# Mutating a minibinder against a DPANN transglutaminase-like protein

An arginine stands out at this binding site, where its long, positively charged side chain offers both a surface to pack against and a partner for acids. It belongs to our target, a transglutaminase-like domain-containing protein from the DPANN group, of which the sequence may be just one domain.

Target: MNKIVKIFEKVQTIPYKVCKYDENEIDENIKCGDCRHKTYLLKKLYENEGIKVKKTLVVFDWADLPIPKKILDILEKTGTLFPHNILEIKIGNKWIKVDCSWDLKLKNAKFPITENWDGKSDTKQITEKKLKFFSPEEYVSKHKIKLVKEEAHKFASALNEFLDSFRK

Starting binder: NDALDEFYESRVNALFQRLEDLQYQAAYDPDADDEEEFDRVEEELRRVSKKLLARRAEKRRRQ

The two are predicted to dock like this:
């Protein structure tokens, strides 16, 4: 098992949660993280091994995941389309897409979880749907970004509680 | 030049990360007074993103 796979599995094991961490607090010992934290940590660990990396955005729909409708309905003004952070890493002469978001404890929730990754091909992505990938500047050129504080708080709380129900 | 493109790319990445952090602060602290900073960051991010995209388009025309 090479270092690329071992690092991926270490970061993947961190429970996916909407969490608050300052950037300087993000290391191998964090107890939870969302895609921002897990992608940042993965990027940092791969860079320490001399692996070429870049951060990429994908737009996904929370409605394409098995999320209860009552949780999705919180996002009335925000909508269910979100940007998601993933990593691309260079293996040999090719760039592969690496998404470490969904931890293995979410298997019973039927999330698309990468298992037994070969370290050579794309991992499973955030959803099973066909996805479009963007740089941040491309994403901003196509989307109006809003802050709807009430929806953000309620959705994060409900999502975290739902995900935790599969980890006990 | 390439140095200016690298500057714009780095700035876009930092601004986008700050914007995401502000959205997630709302998830944890409903009393935070972050709407004005969010608007300023979003506006600056759009401005720098537009410049970077324009520079890339100009480079493609020269090739």
């Amino acid at each position: 098992m090479n270092k690329i796979v071992k690092i991926f599995e270490k970061v993947q094991t961190i429970p996916y949660k909407v969490c608050k961490y300052d950037e300087n607090e993000i290391d191998e010992n964090i107890k939870c993280g969302d895609c921002r934290h897990k992608t940042y940590l993965l990027k940092k660990l791969y860079e320490n091994e001399g692996i070429k990396v870049k951060k990429t955005l994908v737009v996904f729909d929370w409605a394409d995941l098995p999320i209860p409708k009552k949780i999705l309905d919180i996002l009335e003004k925000t909508g269910t389309l979100f940007p998601h952070n993933i990593l691309e890493i260079k293996i040999g002469n090719k760039w592969i897409k690496v998404d470490c978001s969904w931890d293995l404890k979410l298997k019973n929730a039927k999330f698309p979880i990468t298992e037994n990754w070969d370290g050579k091909s794309d991992t499973k992505q955030i959803t099973e749907k066909k996805l479009k990938f963007f740089s941040p500047e491309e994403y901003v050129s196509k989307h109006k970004i809003k802050l709807v504080k009430e929806e953000a708080h309620k959705f994060a709380s409900a999502l975290n509680e739902f995900l935790d129900s599969f980890r006990k | 030049n390439d140095a200016l493109d690298e500057f714009y790319e780095s700035r876009v990445n930092a601004l986008f990360q700050r914007l995401e952090d502000l959205q997630y602060q709302a998830a944890y602290d409903p009393d935070a007074d972050d709407e004005e900073e969010f608007d300023r960051v979003e506006e600056e991010l759009r401005r720098v993103s537009k410049k970077l995209l324009a520079r890339r388009a100009e480079k493609r025309r020269r090739q």

The binder has 63 residues, with two helices joined by a loop. Structures and binding changes alike are computed from a model of the interface, not measured. Each step mutates the template, the best design so far, and is compared with it. Residues belong to the binder unless marked as the target's.

## Step 1: N13Q+E20D+Y28D

In helix 1, N13 grazes target P136, and E20 packs on target R36 and hydrogen-bonds to target N85. Y28 lies along target V18, C19 and K20, bonding to their backbone. The predicted effect on binding is negligible.

D28 keeps only packing on target K20, and D20 shifts to target P83. Q13 gains a backbone hydrogen bond at target L57, which may offset the losses.

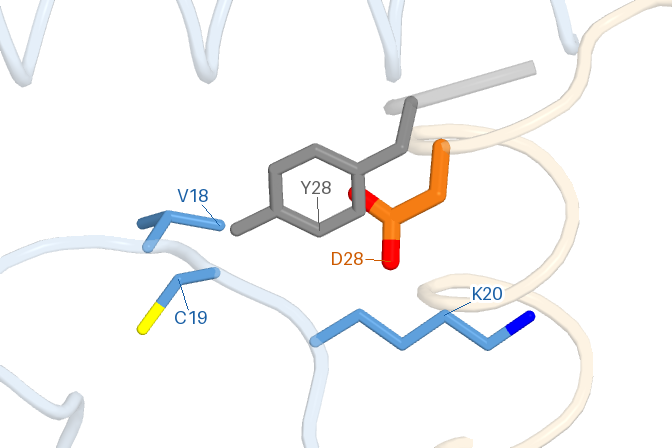
Y28D beside target V18, C19 and K20, with the old side chain gray, the new one orange and target residues blue. Dashes in these pictures mark polar contacts in a single prediction; the discussion ignores those that don't recur across predictions.

## Step 2: D21V+Y24F+R46K

D21 forms a salt bridge with target R36, and Y24 packs on target V18, D34 and R36. In helix 2, R46 bonds to the backbone of target V140 and H143. In this model, the mutations leave binding about the same.

V21 meets target Y21, F24 stays on target R36, and K46 only brushes target V140. The lost polar contacts appear dispensable here.

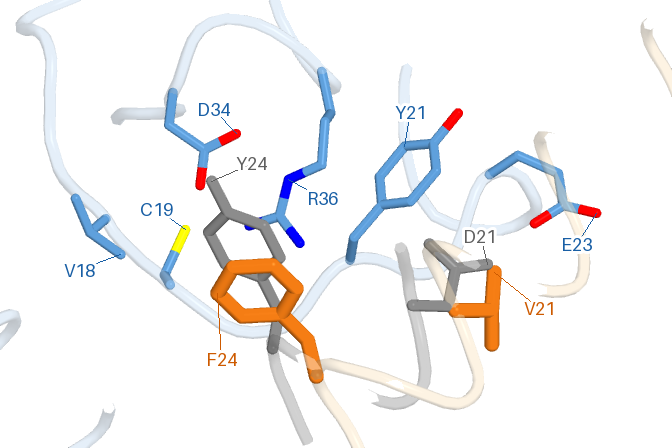
Y24F and D21V with target V18, Y21, D34 and R36.

## Step 3: D21E+Y28H+L45M

D21 pairs with target R36, Y28 covers target V18 through K20, and L45 rests on target V140. We'd expect this variant to bind far more weakly than the template.

M45 keeps its contact, but E21 turns to target Y21 and H28 holds only target V18. Y24 also leaves target R36, so disruption across this whole patch may be the cost.

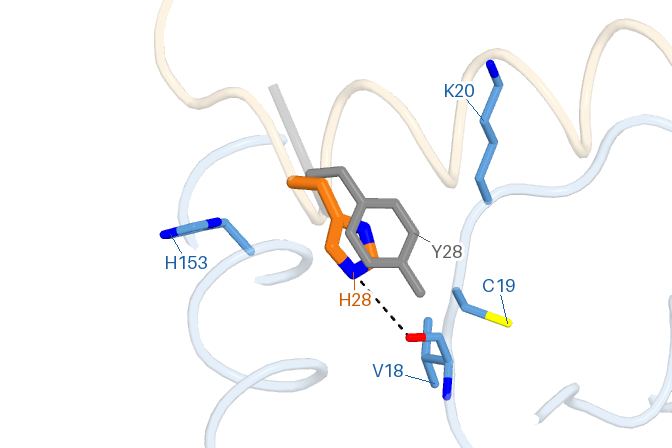
Y28H with target V18, C19, K20 and H153.

## Step 4: P30Y+E35W+L52R

Loop residue P30 grazes target K149, E35 packs on that lysine, and L52 lies against target E137. The model expects binding to fall sharply.

Both new aromatics pack on target K149, and R52 forms a salt bridge with target E137, while Q23 loses its backbone bond to target K146. The contacts explain little, though removing proline may loosen the loop.

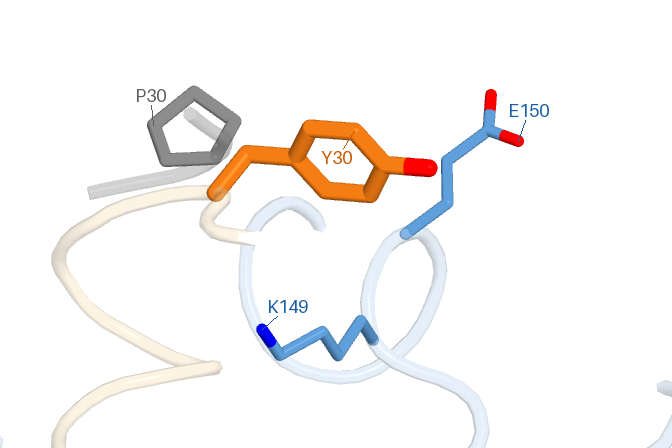
P30Y near target K149 and E150.

## Step 5: L22N+D31Y+A32G

L22 and D31 lightly touch target L147 and K149, respectively, and the backbone of A32 bonds to that lysine. The variant is predicted to engage the target less strongly than the template.

N22 and Y31 find no lasting partner, and G32 loses the bond. Glycine's flexibility could make the loop harder to hold in place.

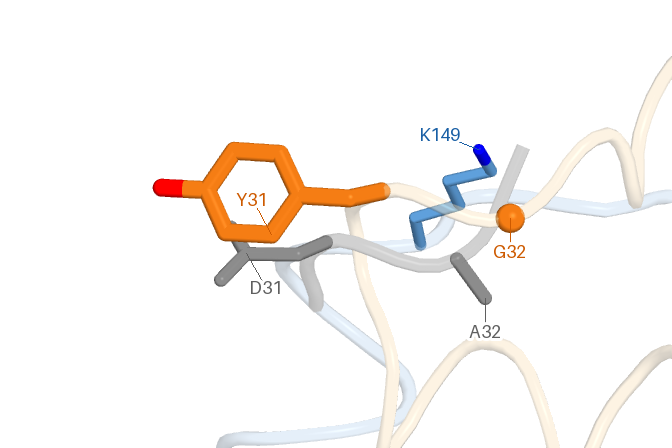
A32G and D31Y near target K149.

## Step 6: F16V+Y24F+Y28E

F16 sits among target L57, P136, Y139 and V140, while Y24 and Y28 cover the patch around target V18. The prediction is a large setback.

F24 preserves its packing, and E28 gains a salt bridge to target R36. The smaller V16 no longer reaches target Y139 or V140, a plausible cost that this combination cannot isolate.

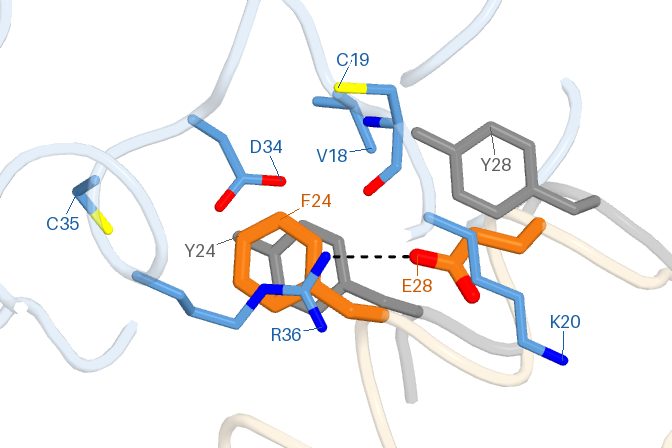
Y28E and Y24F with target V18, C19, K20, D34 and R36.

## Step 7: F16M+A27L+E42K

F16 occupies its hydrophobic patch, A27 sits on target A152 with a backbone bond to target H153, and E42 skims target I145. The computed effect is strongly unfavorable.

M16 loses target V140, and K42 bonds to the backbone of target I145. L27 reaches target V18, F82 and A156 but gives up the bond to target H153. Its bulk may displace helix 1, since D21's salt bridge also disappears.

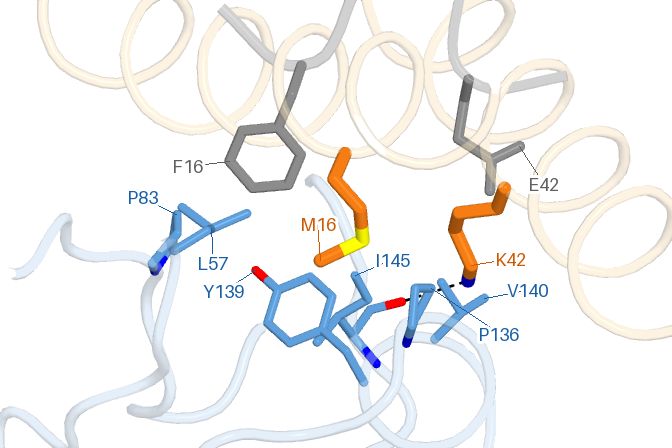
F16M and E42K with target L57, P136, Y139, V140 and I145.

## Step 8: F16Y+Y28E+D33P

F16 packs around target P136, Y28 lies along target V18 through K20, and loop residue D33 has no stable contact. In this model, the mutations make the binder better at binding, and this variant becomes the template.

Y16 keeps a ring against target L57, P136 and Y139. E28 bonds to the backbone of target K20 and pairs with target R36. P33 packs on target L147 and K149, bonds to the lysine through its backbone, and may stiffen the loop. Y28E also appears in step 6, so it does not guarantee a gain.

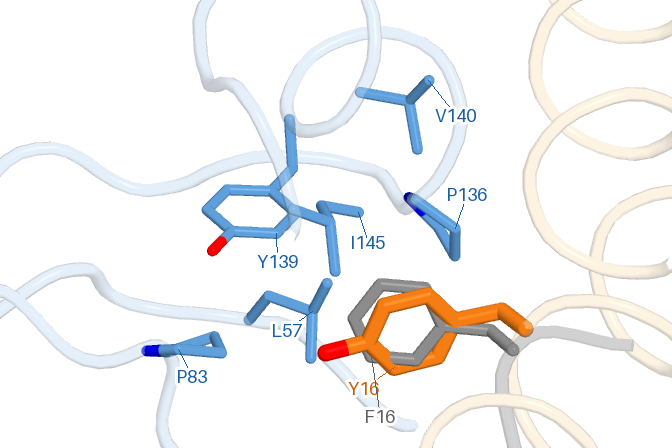
F16Y with target L57, P136, Y139 and V140.

## Step 9: N13D+E20A+L53K

N13 is at the edge of target P136, E20 contacts target R36 and N85, and L53 packs on target E137. We'd expect much weaker binding than the template's.

D13 remains peripheral, and K53 forms a salt bridge with target E137. A20 moves to target L57 and P83, and D21 loses target R36. Stripping the polar group from position 20 may contribute, as may losing leucine's packing.

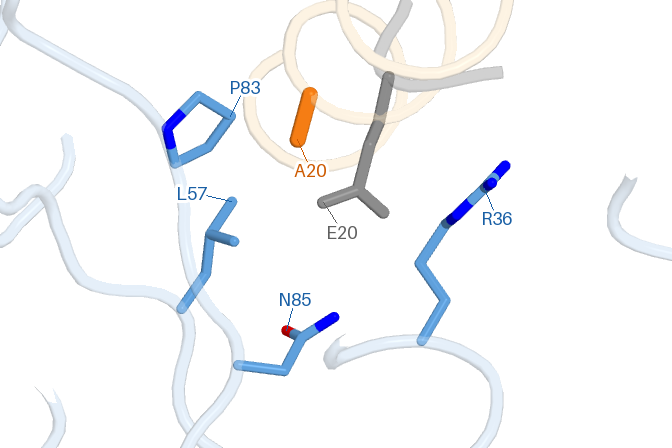
E20A with target R36, L57, P83 and N85.

## Step 10: Y16V+D21W+Y24N

Y16 covers target L57, P136 and Y139, while D21 and Y24 both meet target R36. The model expects binding to hold.

V16 almost disengages, but W21 packs on target E23, H37 and Y40, and N24 bonds to target H37 and the backbone of target C19. These additions may explain why valine is tolerated here, unlike in step 6.

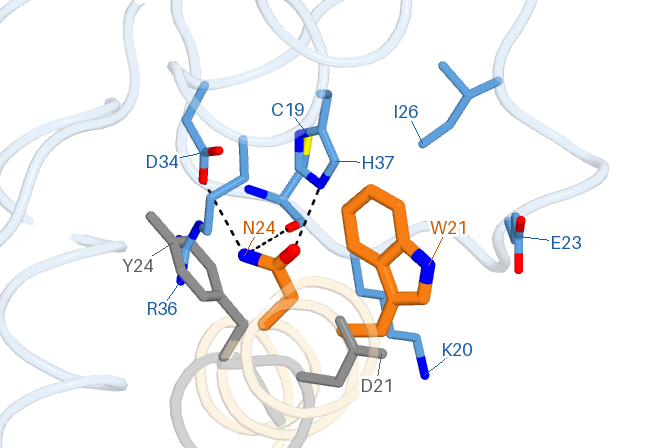
Y24N and D21W with target C19, K20, E23, R36 and H37.

## Step 11: Y24F+D34N+E42L

Y24 packs on target V18, D34 and R36. The binder's own D34 has no steady partner in this template, and E42 skims target I145. The variant is predicted to engage the target more strongly, and it becomes the template.

F24 keeps the same packing without a hydroxyl, and N34 brushes target L147 and K149. L42 now packs on target I145. Matching a hydrophobic side chain to that isoleucine is a likely benefit, though it is not tested alone.

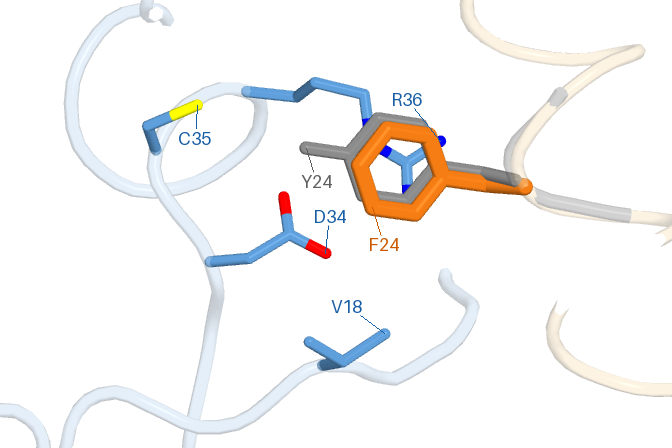
Y24F with target V18, D34, C35 and R36.

## Step 12: L19V+L22K+S49G

L19 and L22 graze target I145 and L147, respectively, and S49 rests on target E137. The predicted outcome is a setback.

V19 and K22 remain marginal, G49 nearly loses contact, and A26 and A27 lose packing on target K149 and A152. Valine and glycine both suit helices poorly, which may unsettle the fold.

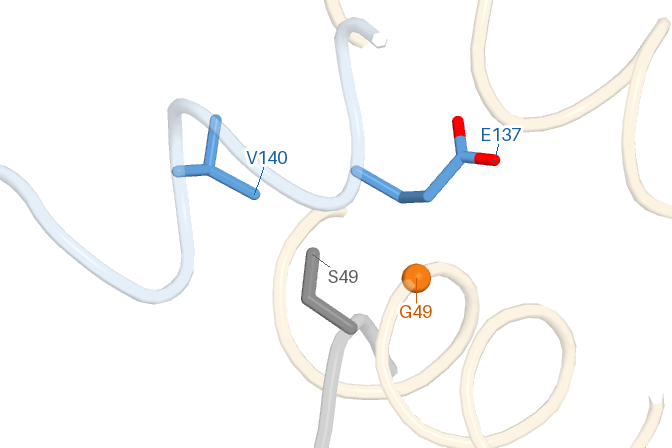
S49G beside target E137 and V140.

## Step 13: R46E+S49A+K51E

R46 bonds to the backbone of target V140 and H143, S49 touches target E137, and K51 makes no lasting contact. The computed effect is neutral.

E46 loses the bonds but still packs on target V140, A49 stays on target E137, and E51 remains free. As in step 2, arginine's bonds seem optional.

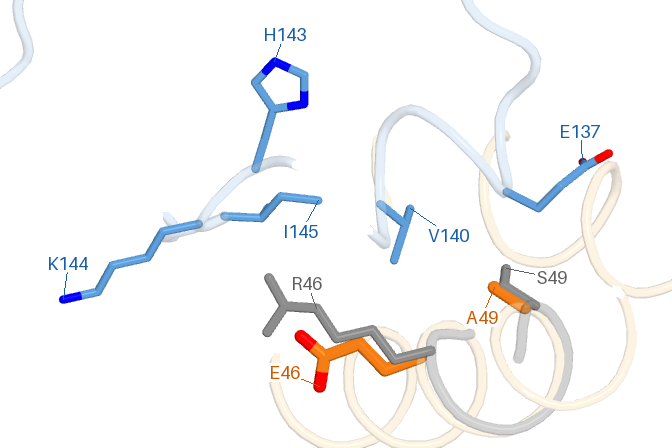
R46E and S49A with target E137, V140 and H143.

## Step 14: A27I+S49K+L53N

A27 sits against target A152 and H153, while S49 and L53 meet target E137. In this model, the mutations leave the binder far worse at binding.

The complex cannot be modelled reliably, so there are no new contacts to interpret. Crowding at the formerly small positions 27 and 49 is one possibility.

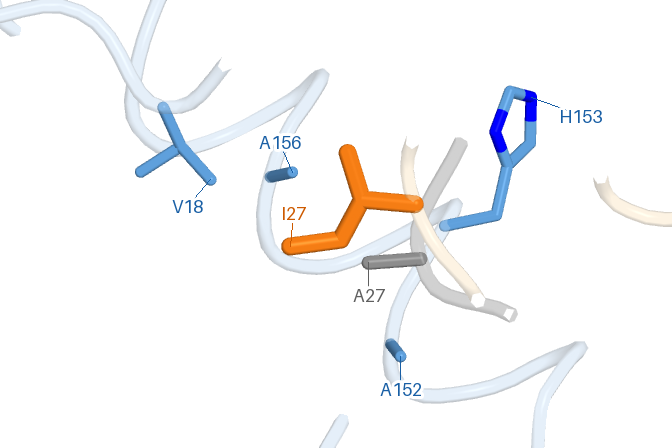
A27I with target V18, A152, H153 and A156.

## Step 15: E9R+N13A+S49A

E9 has no steady partner, N13 grazes target P136, and S49 packs on target E137. We'd expect binding on par with the template's.

Neither R9 nor A13 holds the target, suggesting that both positions are peripheral. A49 preserves serine's packing.

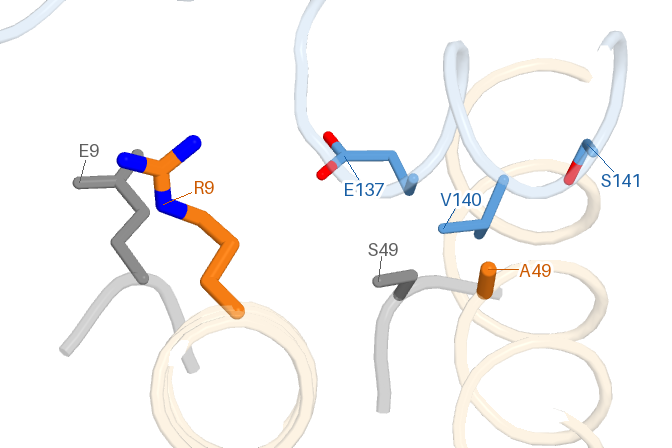
S49A and E9R, with target E137, V140 and S141.

## Step 16: N1S+E20Q+S49A

N1 lies outside the interface, E20 meets target R36 and N85, and S49 touches target E137. The model expects binding to stay level.

S1 stays free and A49 packs as before. Q20 reproduces glutamate's packing and hydrogen bond, so the charge appears unnecessary.

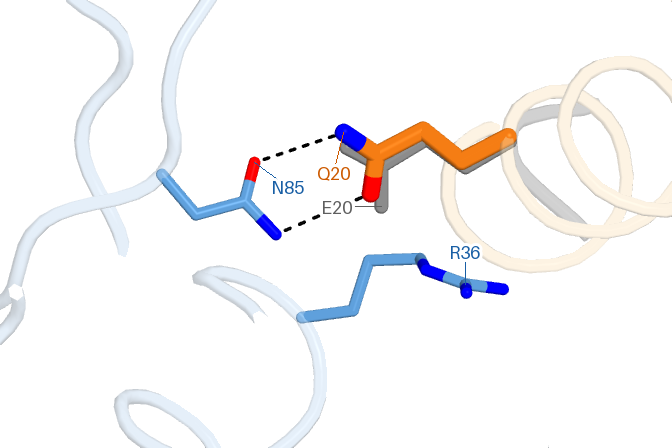
E20Q with target R36 and N85.

## Step 17: Y8L+E20Q+S49A

Y8 makes no stable contact, while E20 again starts on target R36 and N85, and S49 on target E137. The variant is predicted to engage the target about as strongly as the template.

L8 also stays off the target. Q20 and A49 retain their contacts, supporting both as conservative replacements.

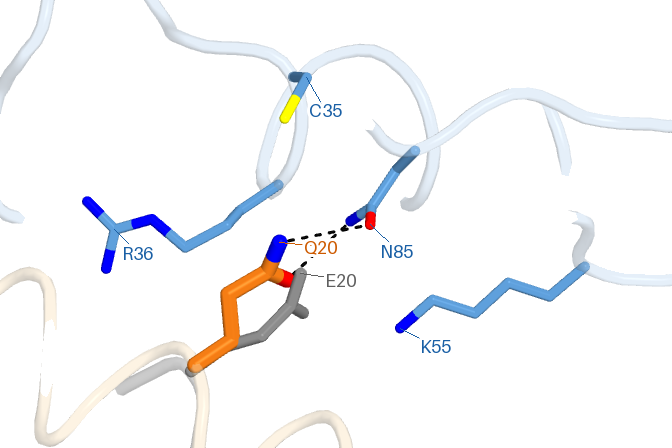
E20Q with target C35, R36, K55 and N85.

## Step 18: Q23Y+R46T+S49R

Q23 packs on target L147 and V148 and bonds to the latter's backbone. R46 holds target V140 and H143, and S49 touches target E137. The prediction is a large setback.

Y23 reaches target T78, F82 and A152 but loses the bond, and T46 hardly meets target V140. R49 spreads over target E137, V140 and S141. The larger side chains may add contacts at the expense of fit.

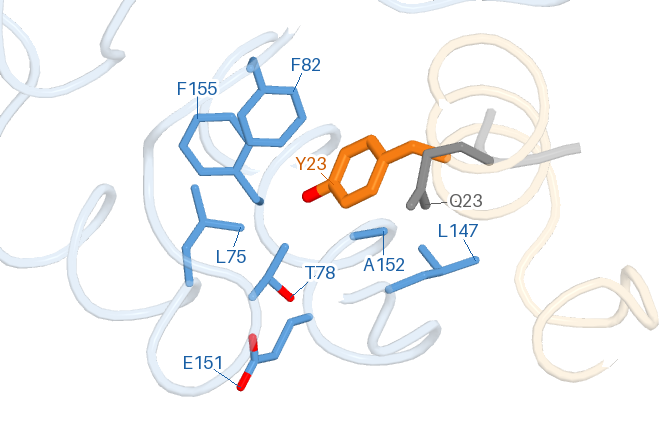
Q23Y with target T78, F82, L147 and A152.

## The final design

The best design comes from step 11 and carries F16Y+Y24F+Y28E+D33P+D34N+E42L. Its interface is modelled with confidence, and it is predicted to bind better than the starting binder.

Final binder: NDALDEFYESRVNALYQRLEDLQFQAAEDPDAPNEEEFDRVLEELRRVSKKLLARRAEKRRRQ

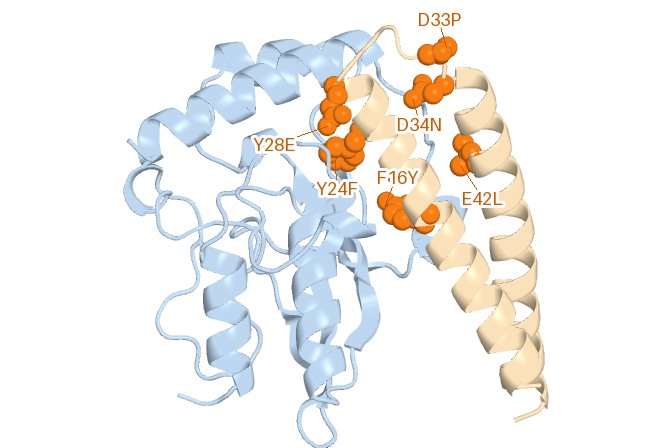
The final complex, with the target pale blue, the binder pale orange and side chains that differ from the start as orange spheres.

## What the target wants

Along helix 1, the predictions favor an aromatic at 16 against target L57, P136 and Y139, and another at 24 against target V18, D34 and R36. Smaller residues there hold up together only alongside tryptophan at 21. Position 20 suits glutamate or glutamine, which reach target N85. The best design also keeps glutamine at 23 and glutamate at 28, bonding to the backbone of target V148 and K20, respectively.

The predictions favor a proline-containing loop beside target K149. In helix 2, F38 and L42 cover target I145, L45 covers target V140, and L52, L53 and R56 surround target E137. Position 46 accepts arginine, lysine or glutamate.

Small residues are favored at 27 (alanine) and 49 (serine or alanine). Avoid bulk at either, glycine at 32 or 49, and polar or charged replacements for leucines 52 and 53, even when they add a salt bridge. These changes all occur in combinations predicted to weaken binding, so their individual costs remain inferences.